Engineer: The target is a TlyA family rRNA (cytidine-2'-O)-methyltransferase from Alphaproteobacteria.

Its sequence: MKRLDQLLVLKGLAPTRSKAQQLIKHGLVRLADGRIAKNPGLKLDDGIMPLVEDHDLAKYVSRAALKLLGAVHDFGIDIDDRVCIDLGASTGGFSQVLLEHGASYIHAVDVGHGQLHESLRGHAKINNLEQTHVDKLRQRDLLPSPDLLTADLSFISLRRALSCPLQEFSQLRDLILLVKPQFELGPGRVNERGVVKDLEAGPEACQLVGDYLGLMGWTSLHQTMANLQGSDGNQEWVIWATK

The starting minibinder: GLKERIEFIIRNMREDIDLILNLFALNPGNPNAEELLVRALKKIISLALQRIAEEIRDDERDRRRNGRGDDRRRR

Backbone model:
Amino acid sequence: MKRLDQLLVLKGLAPTRSKAQQLIKHGLVRLADGRIAKNPGLKLDDGIMPLVEDHDLAKYVSRAALKLLGAVHDFGIDIDDRVCIDLGASTGGFSQVLLEHGASYIHAVDVGHGQLHESLRGHAKINNLEQTHVDKLRQRDLLPSPDLLTADLSFISLRRALSCPLQEFSQLRDLILLVKPQFELGPGRVNERGVVKDLEAGPEACQLVGDYLGLMGWTSLHQTMANLQGSDGNQEWVIWATK
Amino acid sequence: GLKERIEFIIRNMREDIDLILNLFALNPGNPNAEELLVRALKKIISLALQRIAEEIRDDERDRRRNGRGDDRRRR
């Protein structure tokens, strides 16, 4: 009989007991019966093989990264050798996922200052464009030329935020967009805490964004629920659009 | 007040309409553009009308609450 955290290390499922304890704390370890383990000191027979879900919560600079990771996996999106715009880069979670999947270069665009995580600052494949509004960027400003755009924006509709950049960067072939219904449908669809009141809001927001994209020539549209809620508790959605 | 809040909603609706009309004009080769334009316009207008109705109801309830228990004379 061994402690669960020791067993994870012994079985090669975690590199250290400290990391094993972190995996258990975050609900990433399942017992053979399917239950999520909650106690790192749980005593198990040495022959039991716990299941550790491949969850990169501590690996990425932000939990937002997991939303893109899930979409790339669920849609089977090919990121290898792509030149990307990470619109709304913030601390760089989306940029990490893109690099990890083989992106050749990333233009990380954000209106904020000093937000890109230090582990990504100075990275040879990242052009850090802080304090930059994407509407001011022209094709000559983004070299090498991007063919994929990701967007994770707050407090603005994608329909408004993307109109200029999608027209300027007409060579884009893929869009991966985090749709936040509270920013597409307006305040009447949220309660006093800003949480969406009804289940139809997500699909409705996706249709509205999709119609805008269709008018700009994006005719191949796919959507899925994001695998994590936003920090405010709202269910978000992902649109993958291709030309 | 109520007037300013309604004016804000109308201004947002106008901006959304202007945007969608500009996209329609700039992309004349889109085979489904007319259907997409009409569907998007209907939704933009519907959302604005729903919001306006809600603001009117909220304003009426606020005026009733503020008027209720005030016995003081005002100068």

Analyst: Every structure and every shift in binding here comes from prediction, not measurement.

Engineer: What does changing the binder's leucine 47 to glutamine do?

Analyst: It is predicted to bind far worse than the start. Leu47, on helix 2, rests against the target's Leu185, and the variant has no reliable bound model. A polar amide is probably a poor partner for that hydrophobic side chain. The start remains the incumbent.

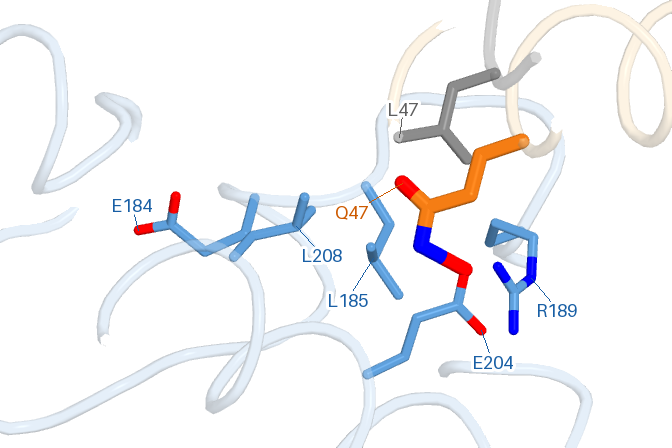
Leucine 47 to glutamine, with the old side chain in gray, the new one in orange, and target residues including Leu185 and Leu208 in blue. In every panel, a dashed line is a polar contact in that particular model; the description keeps to bonds found in a majority of the models.

Engineer: And leucine 19 to histidine, on helix 1?

Analyst: That comes out far behind in the prediction. Leu19 lies against the target's Arg160 and Tyr212. With histidine the binder cannot be placed with confidence, so I can only infer that a polar ring fits badly there. Leucine stays.

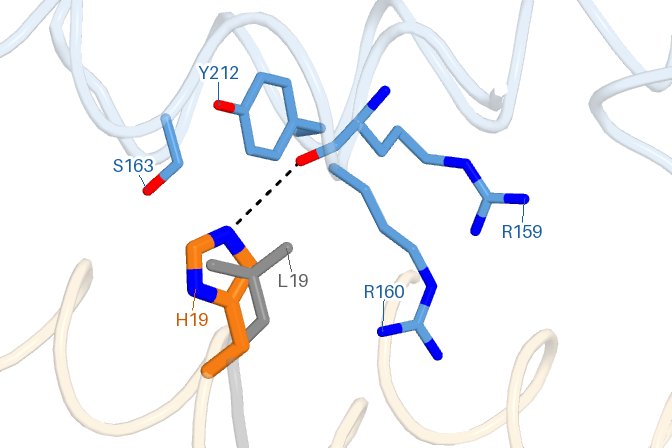
Leucine 19 to histidine, beside target Arg159, Arg160 and Tyr212.

Engineer: How about lysine 43 to glutamate, on helix 2?

Analyst: Computed binding goes down sharply, so lysine is kept. Lys43 touches the target's Leu208 and forms a salt bridge with its Glu204. No dependable complex emerges for the variant, plausibly because the charge reversal turns attraction to Glu204 into repulsion.

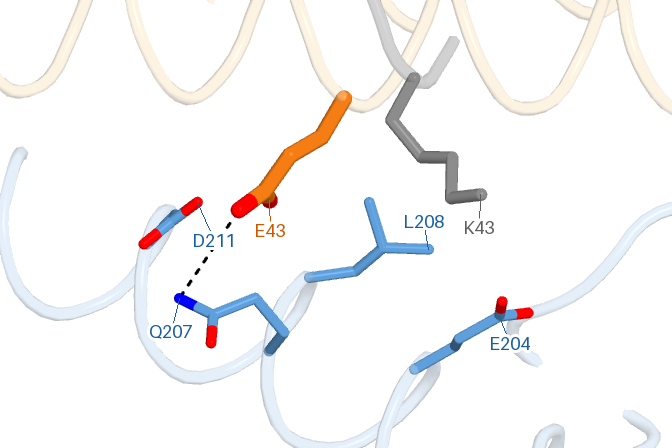
Lysine 43 to glutamate, near target Glu204 and Leu208.

Engineer: What about leucine 19 to isoleucine?

Analyst: It is predicted to be strongly deleterious and is dropped. Where leucine meets target Arg160 and Tyr212, isoleucine leaves the binder's placement uncertain. The two match in size and are both hydrophobic, but isoleucine branches closer to the backbone, which suggests that shape matters here.

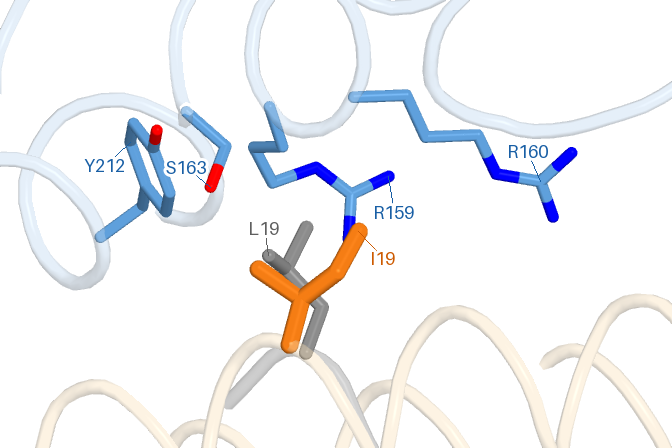
Leucine 19 to isoleucine, with target Arg160, Ser163 and Tyr212.

Engineer: How does isoleucine 20 to tryptophan fare?

Analyst: It falls far behind the incumbent in the prediction. Ile20, on helix 1, sits against the target's Tyr212 and Leu215. The large indole ring may not fit that space, though there is no trustworthy bound structure to confirm a clash.

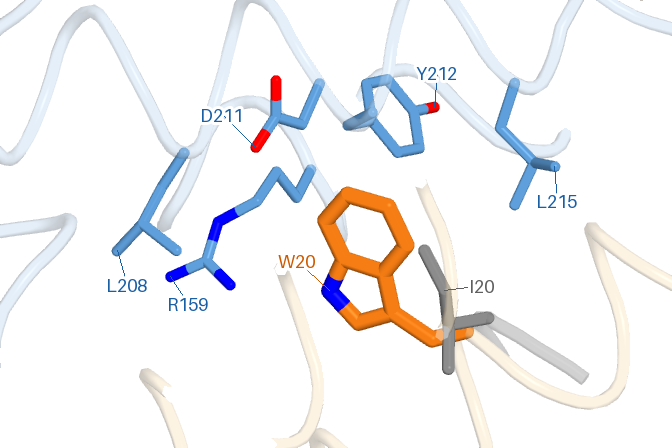
Isoleucine 20 to tryptophan, among target Leu208, Tyr212 and Leu215.

Engineer: And isoleucine 20 to proline?

Analyst: That is also predicted to diminish binding greatly, so Ile20 stays. No convincing docked arrangement appears. Proline offers less side chain to target Tyr212 and Leu215, and it lacks the backbone amide hydrogen a helix relies on, so it may distort helix 1 too.

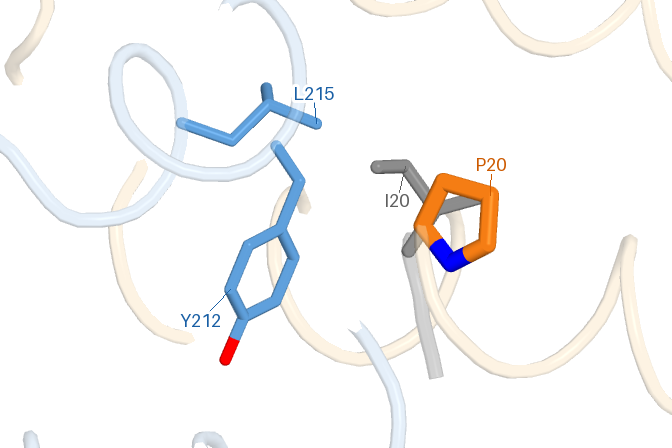
Isoleucine 20 to proline, opposite target Tyr212 and Leu215.

Engineer: What happens with arginine 51 to serine, on helix 2?

Analyst: Computed binding goes up by a wide margin, and this variant becomes the incumbent. Arg51 leans on the target's Pro187. Serine keeps that contact and adds a hydrogen bond to the backbone of target Gly188. Glycine leaves its backbone accessible, which probably suits a short side chain with a hydroxyl. The gain comes even though binder Lys43 loses its close packing with target Glu204.

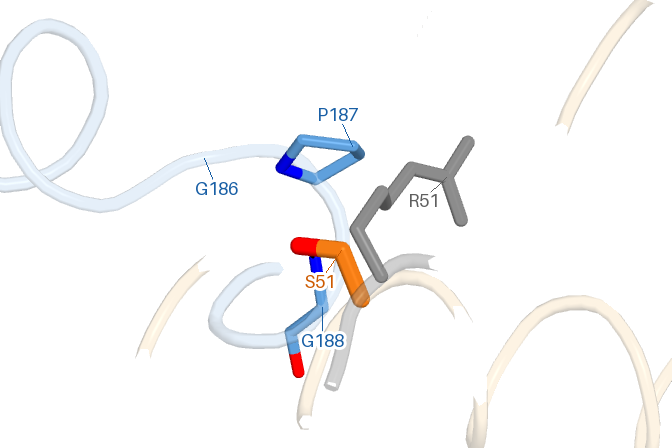
Arginine 51 to serine, by target Gly186, Pro187 and Gly188.

Engineer: On that background, what does glutamate 54 to glutamine do?

Analyst: It is predicted to be neutral. Glu54, on helix 2, touches target Gly188 and forms a salt bridge with target Lys197. Glutamine still touches Gly188 and hydrogen-bonds to the lysine instead, so an uncharged polar partner seems sufficient. The incumbent keeps Glu54.

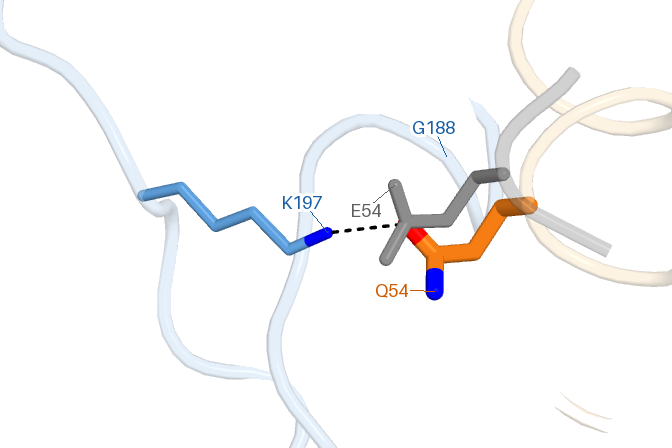
Glutamate 54 to glutamine, with target Gly188 and Lys197.

Engineer: And alanine 40 to leucine, on the same helix?

Analyst: Computed binding stays about level, and alanine is retained. Ala40 only grazes the target's Leu208, Asp211 and Tyr212, whereas leucine settles against its Asp211, Tyr212 and Leu215. Other contacts shift both ways. For example, binder Leu23 gains target Leu215 while binder Ile20 loses it, and binder Asp16 loses a backbone hydrogen bond with target Tyr212. The gains and losses may simply cancel.

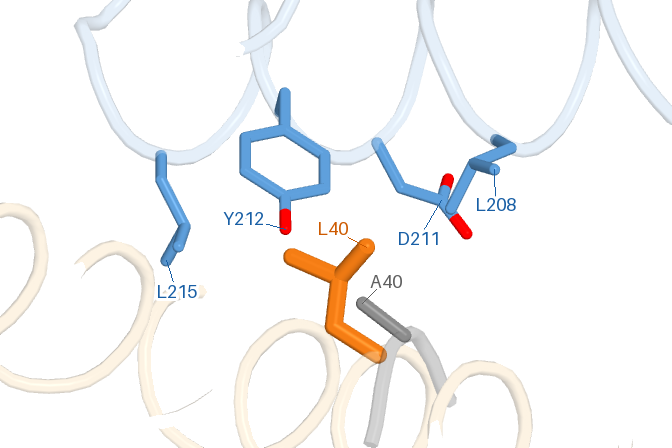
Alanine 40 to leucine, facing target Asp211, Tyr212 and Leu215.

Engineer: What is the effect of arginine 39 to alanine?

Analyst: The variant is predicted to bind much worse and is set aside. Arg39, on helix 2, lies along the target's Gln207 and makes a salt bridge with its Asp211. Alanine has neither the reach nor the charge, which may be why no reliable complex is obtained.

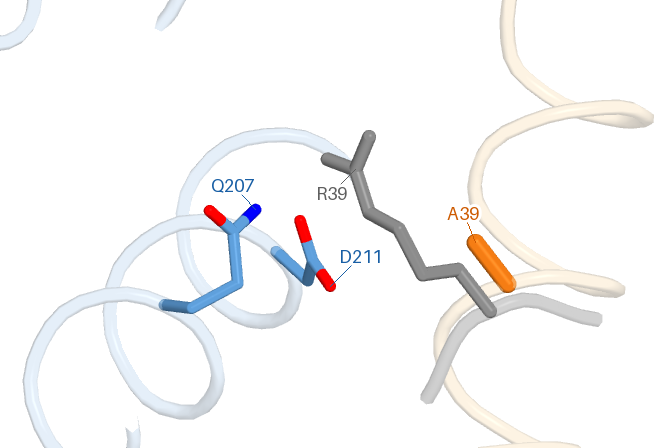
Arginine 39 to alanine, near target Gln207 and Asp211.

Engineer: How about leucine 19 to valine?

Analyst: It comes out far behind in the prediction. Valine still meets target Tyr212 but no longer reaches target Arg160. Tyr212 also loses its contact with binder Ile44 and its backbone hydrogen bond with binder Asp16, although binder Lys43 regains packing with target Glu204. Taken with histidine and isoleucine, this suggests the site needs leucine's particular reach and branching. Leu19 stays.

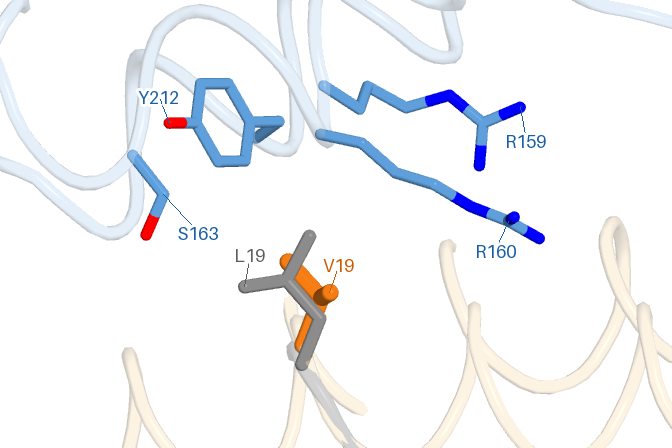
Leucine 19 to valine, alongside target Arg160 and Tyr212.

Engineer: What about aspartate 16 to lysine, on helix 1?

Analyst: Computed binding goes down steeply, leaving the incumbent unchanged. Asp16 forms salt bridges with the target's Arg159 and Arg160. Lysine would bring a positive charge to that already positive patch. Repulsion is the likely cause, though the variant's bound position is unresolved.

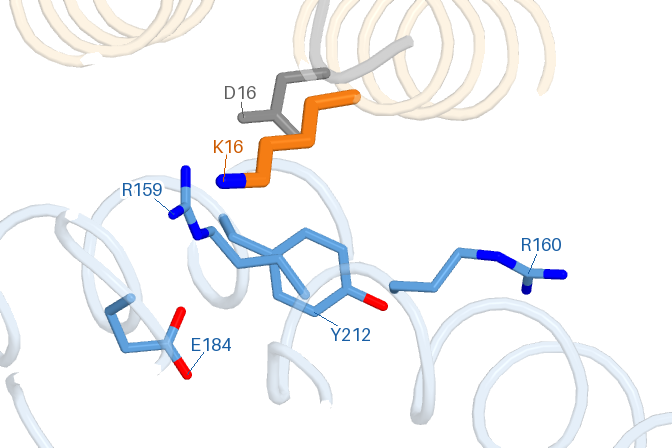
Aspartate 16 to lysine, with target Arg159, Arg160 and Tyr212.

Engineer: And leucine 23 to alanine, further along that helix?

Analyst: It is predicted to bind better, so the new incumbent carries both Ala23 and Ser51. Leu23 contacts the target's Tyr212 and Met216, and alanine keeps both while adding target Leu215. Binder Leu19, Phe24 and Leu26 also pick up target Arg159, Leu215 and Gln167, respectively. In exchange, target Tyr212 loses binder Leu19 and the hydrogen bond with binder Asp16, and binder Asn27 no longer nestles against Leu215. The smaller side chain may let helix 1 seat itself more favorably.

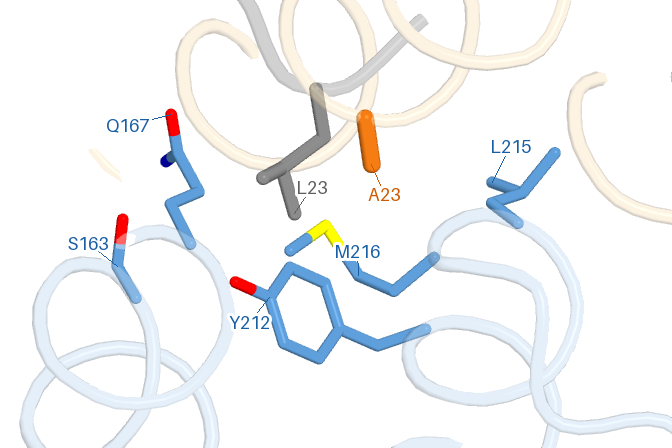
Leucine 23 to alanine, amid target Gln167, Tyr212, Leu215 and Met216.

Engineer: From there, how does arginine 39 to tyrosine do?

Analyst: It is predicted to be highly deleterious and is not kept. Tyrosine lies against target Gln207 and Asp211, but the salt bridge to Asp211 is gone. Elsewhere, target Met216 trades binder Leu26 for Asn27, and binder Leu47 gains target Leu208. Ring packing apparently cannot replace the charge pair.

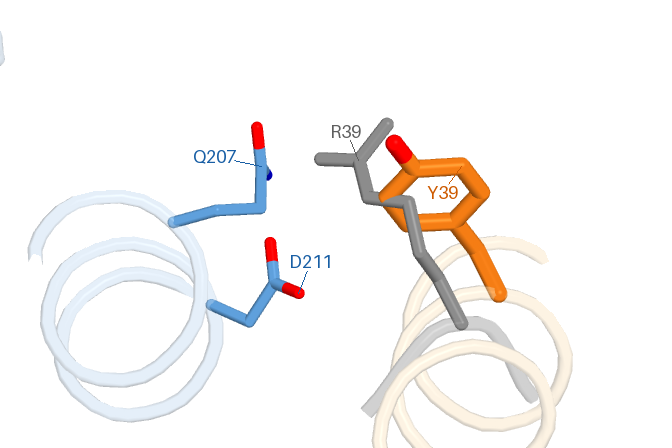
Arginine 39 to tyrosine, beside target Gln207 and Asp211.

Engineer: And arginine 39 to methionine?

Analyst: That substitution is predicted to diminish binding severely, so Arg39 remains. Methionine is long and flexible but uncharged, and it only brushes target Asp211. Binder Asn30 also loses its hydrogen bond to the backbone of target Gly214. New contacts from binder Phe8 and Ile9 to target Pro187, and from binder Ala40 to Asp211, do not compensate. Alanine, tyrosine and methionine all remove the positive charge, which points to the salt bridge as what matters.

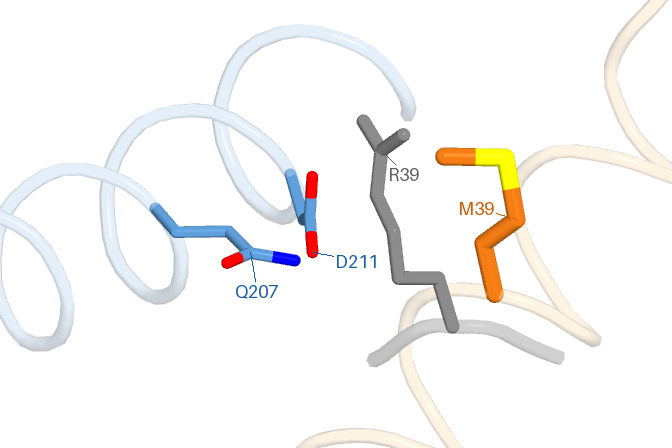
Arginine 39 to methionine, opposite target Gln207 and Asp211.

Engineer: What does serine 51 to valine do?

Analyst: It comes out behind in the prediction, and serine stays. Valine touches target Gly188 but has no hydroxyl to hydrogen-bond with its backbone, and binder Leu36 loses contact with target Asp211. Neither valine nor arginine makes that bond in the models, so it is a plausible source of serine's advantage.

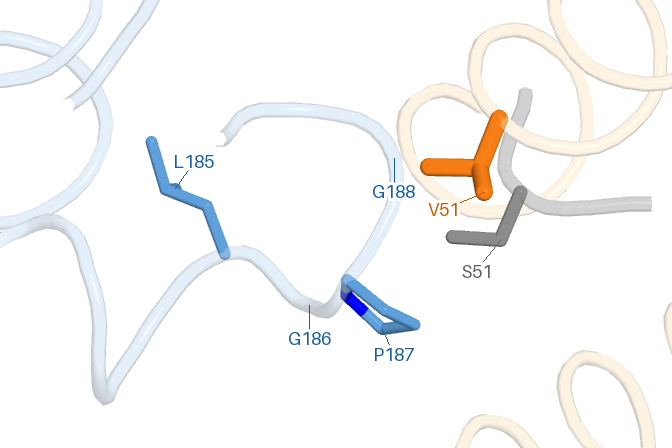
Serine 51 to valine, near target Pro187 and Gly188.

Engineer: Which design is best overall?

Analyst: The one combining arginine 51 to serine with leucine 23 to alanine. It is predicted to bind far better than the start, and its interface is modelled with confidence.

Its sequence: GLKERIEFIIRNMREDIDLILNAFALNPGNPNAEELLVRALKKIISLALQSIAEEIRDDERDRRRNGRGDDRRRR

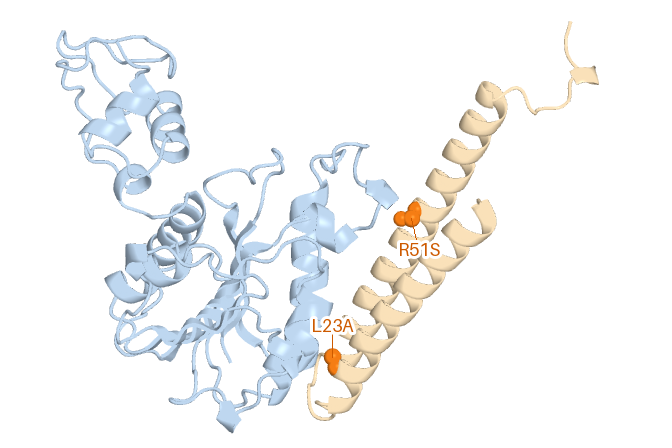
The whole final complex, with the target pale blue, the binder pale orange, and the side chains of binder Ala23 and Ser51 as orange spheres.

Engineer: So what does this target want from a binder?

Analyst: The predictions favor a closely fitted hydrophobic center flanked by matched charges. On the binder, that means an acidic Asp16 for the target's Arg159 and Arg160, and basic Arg39 and Lys43 for the target's Asp211 and Glu204, respectively.

The target's Tyr212, Leu215 and Met216 form a hydrophobic patch, best served among these variants by Ile20 and a small Ala23 on the binder. Binder position 19 favors leucine even over its close relatives, and binder Leu47 gives target Leu185 a nonpolar partner. At binder position 51, the preference is for a small side chain able to hydrogen-bond to the backbone of target Gly188. There is some latitude at binder positions 40 and 54, where leucine and glutamine, respectively, are predicted to be neutral.

In the binder, the predictions argue against reversing the charge at 16 or 43, removing it at 39, putting polar residues at 19 or 47, using beta-branched ones at 19, placing tryptophan or proline at 20, and giving up the hydroxyl at 51.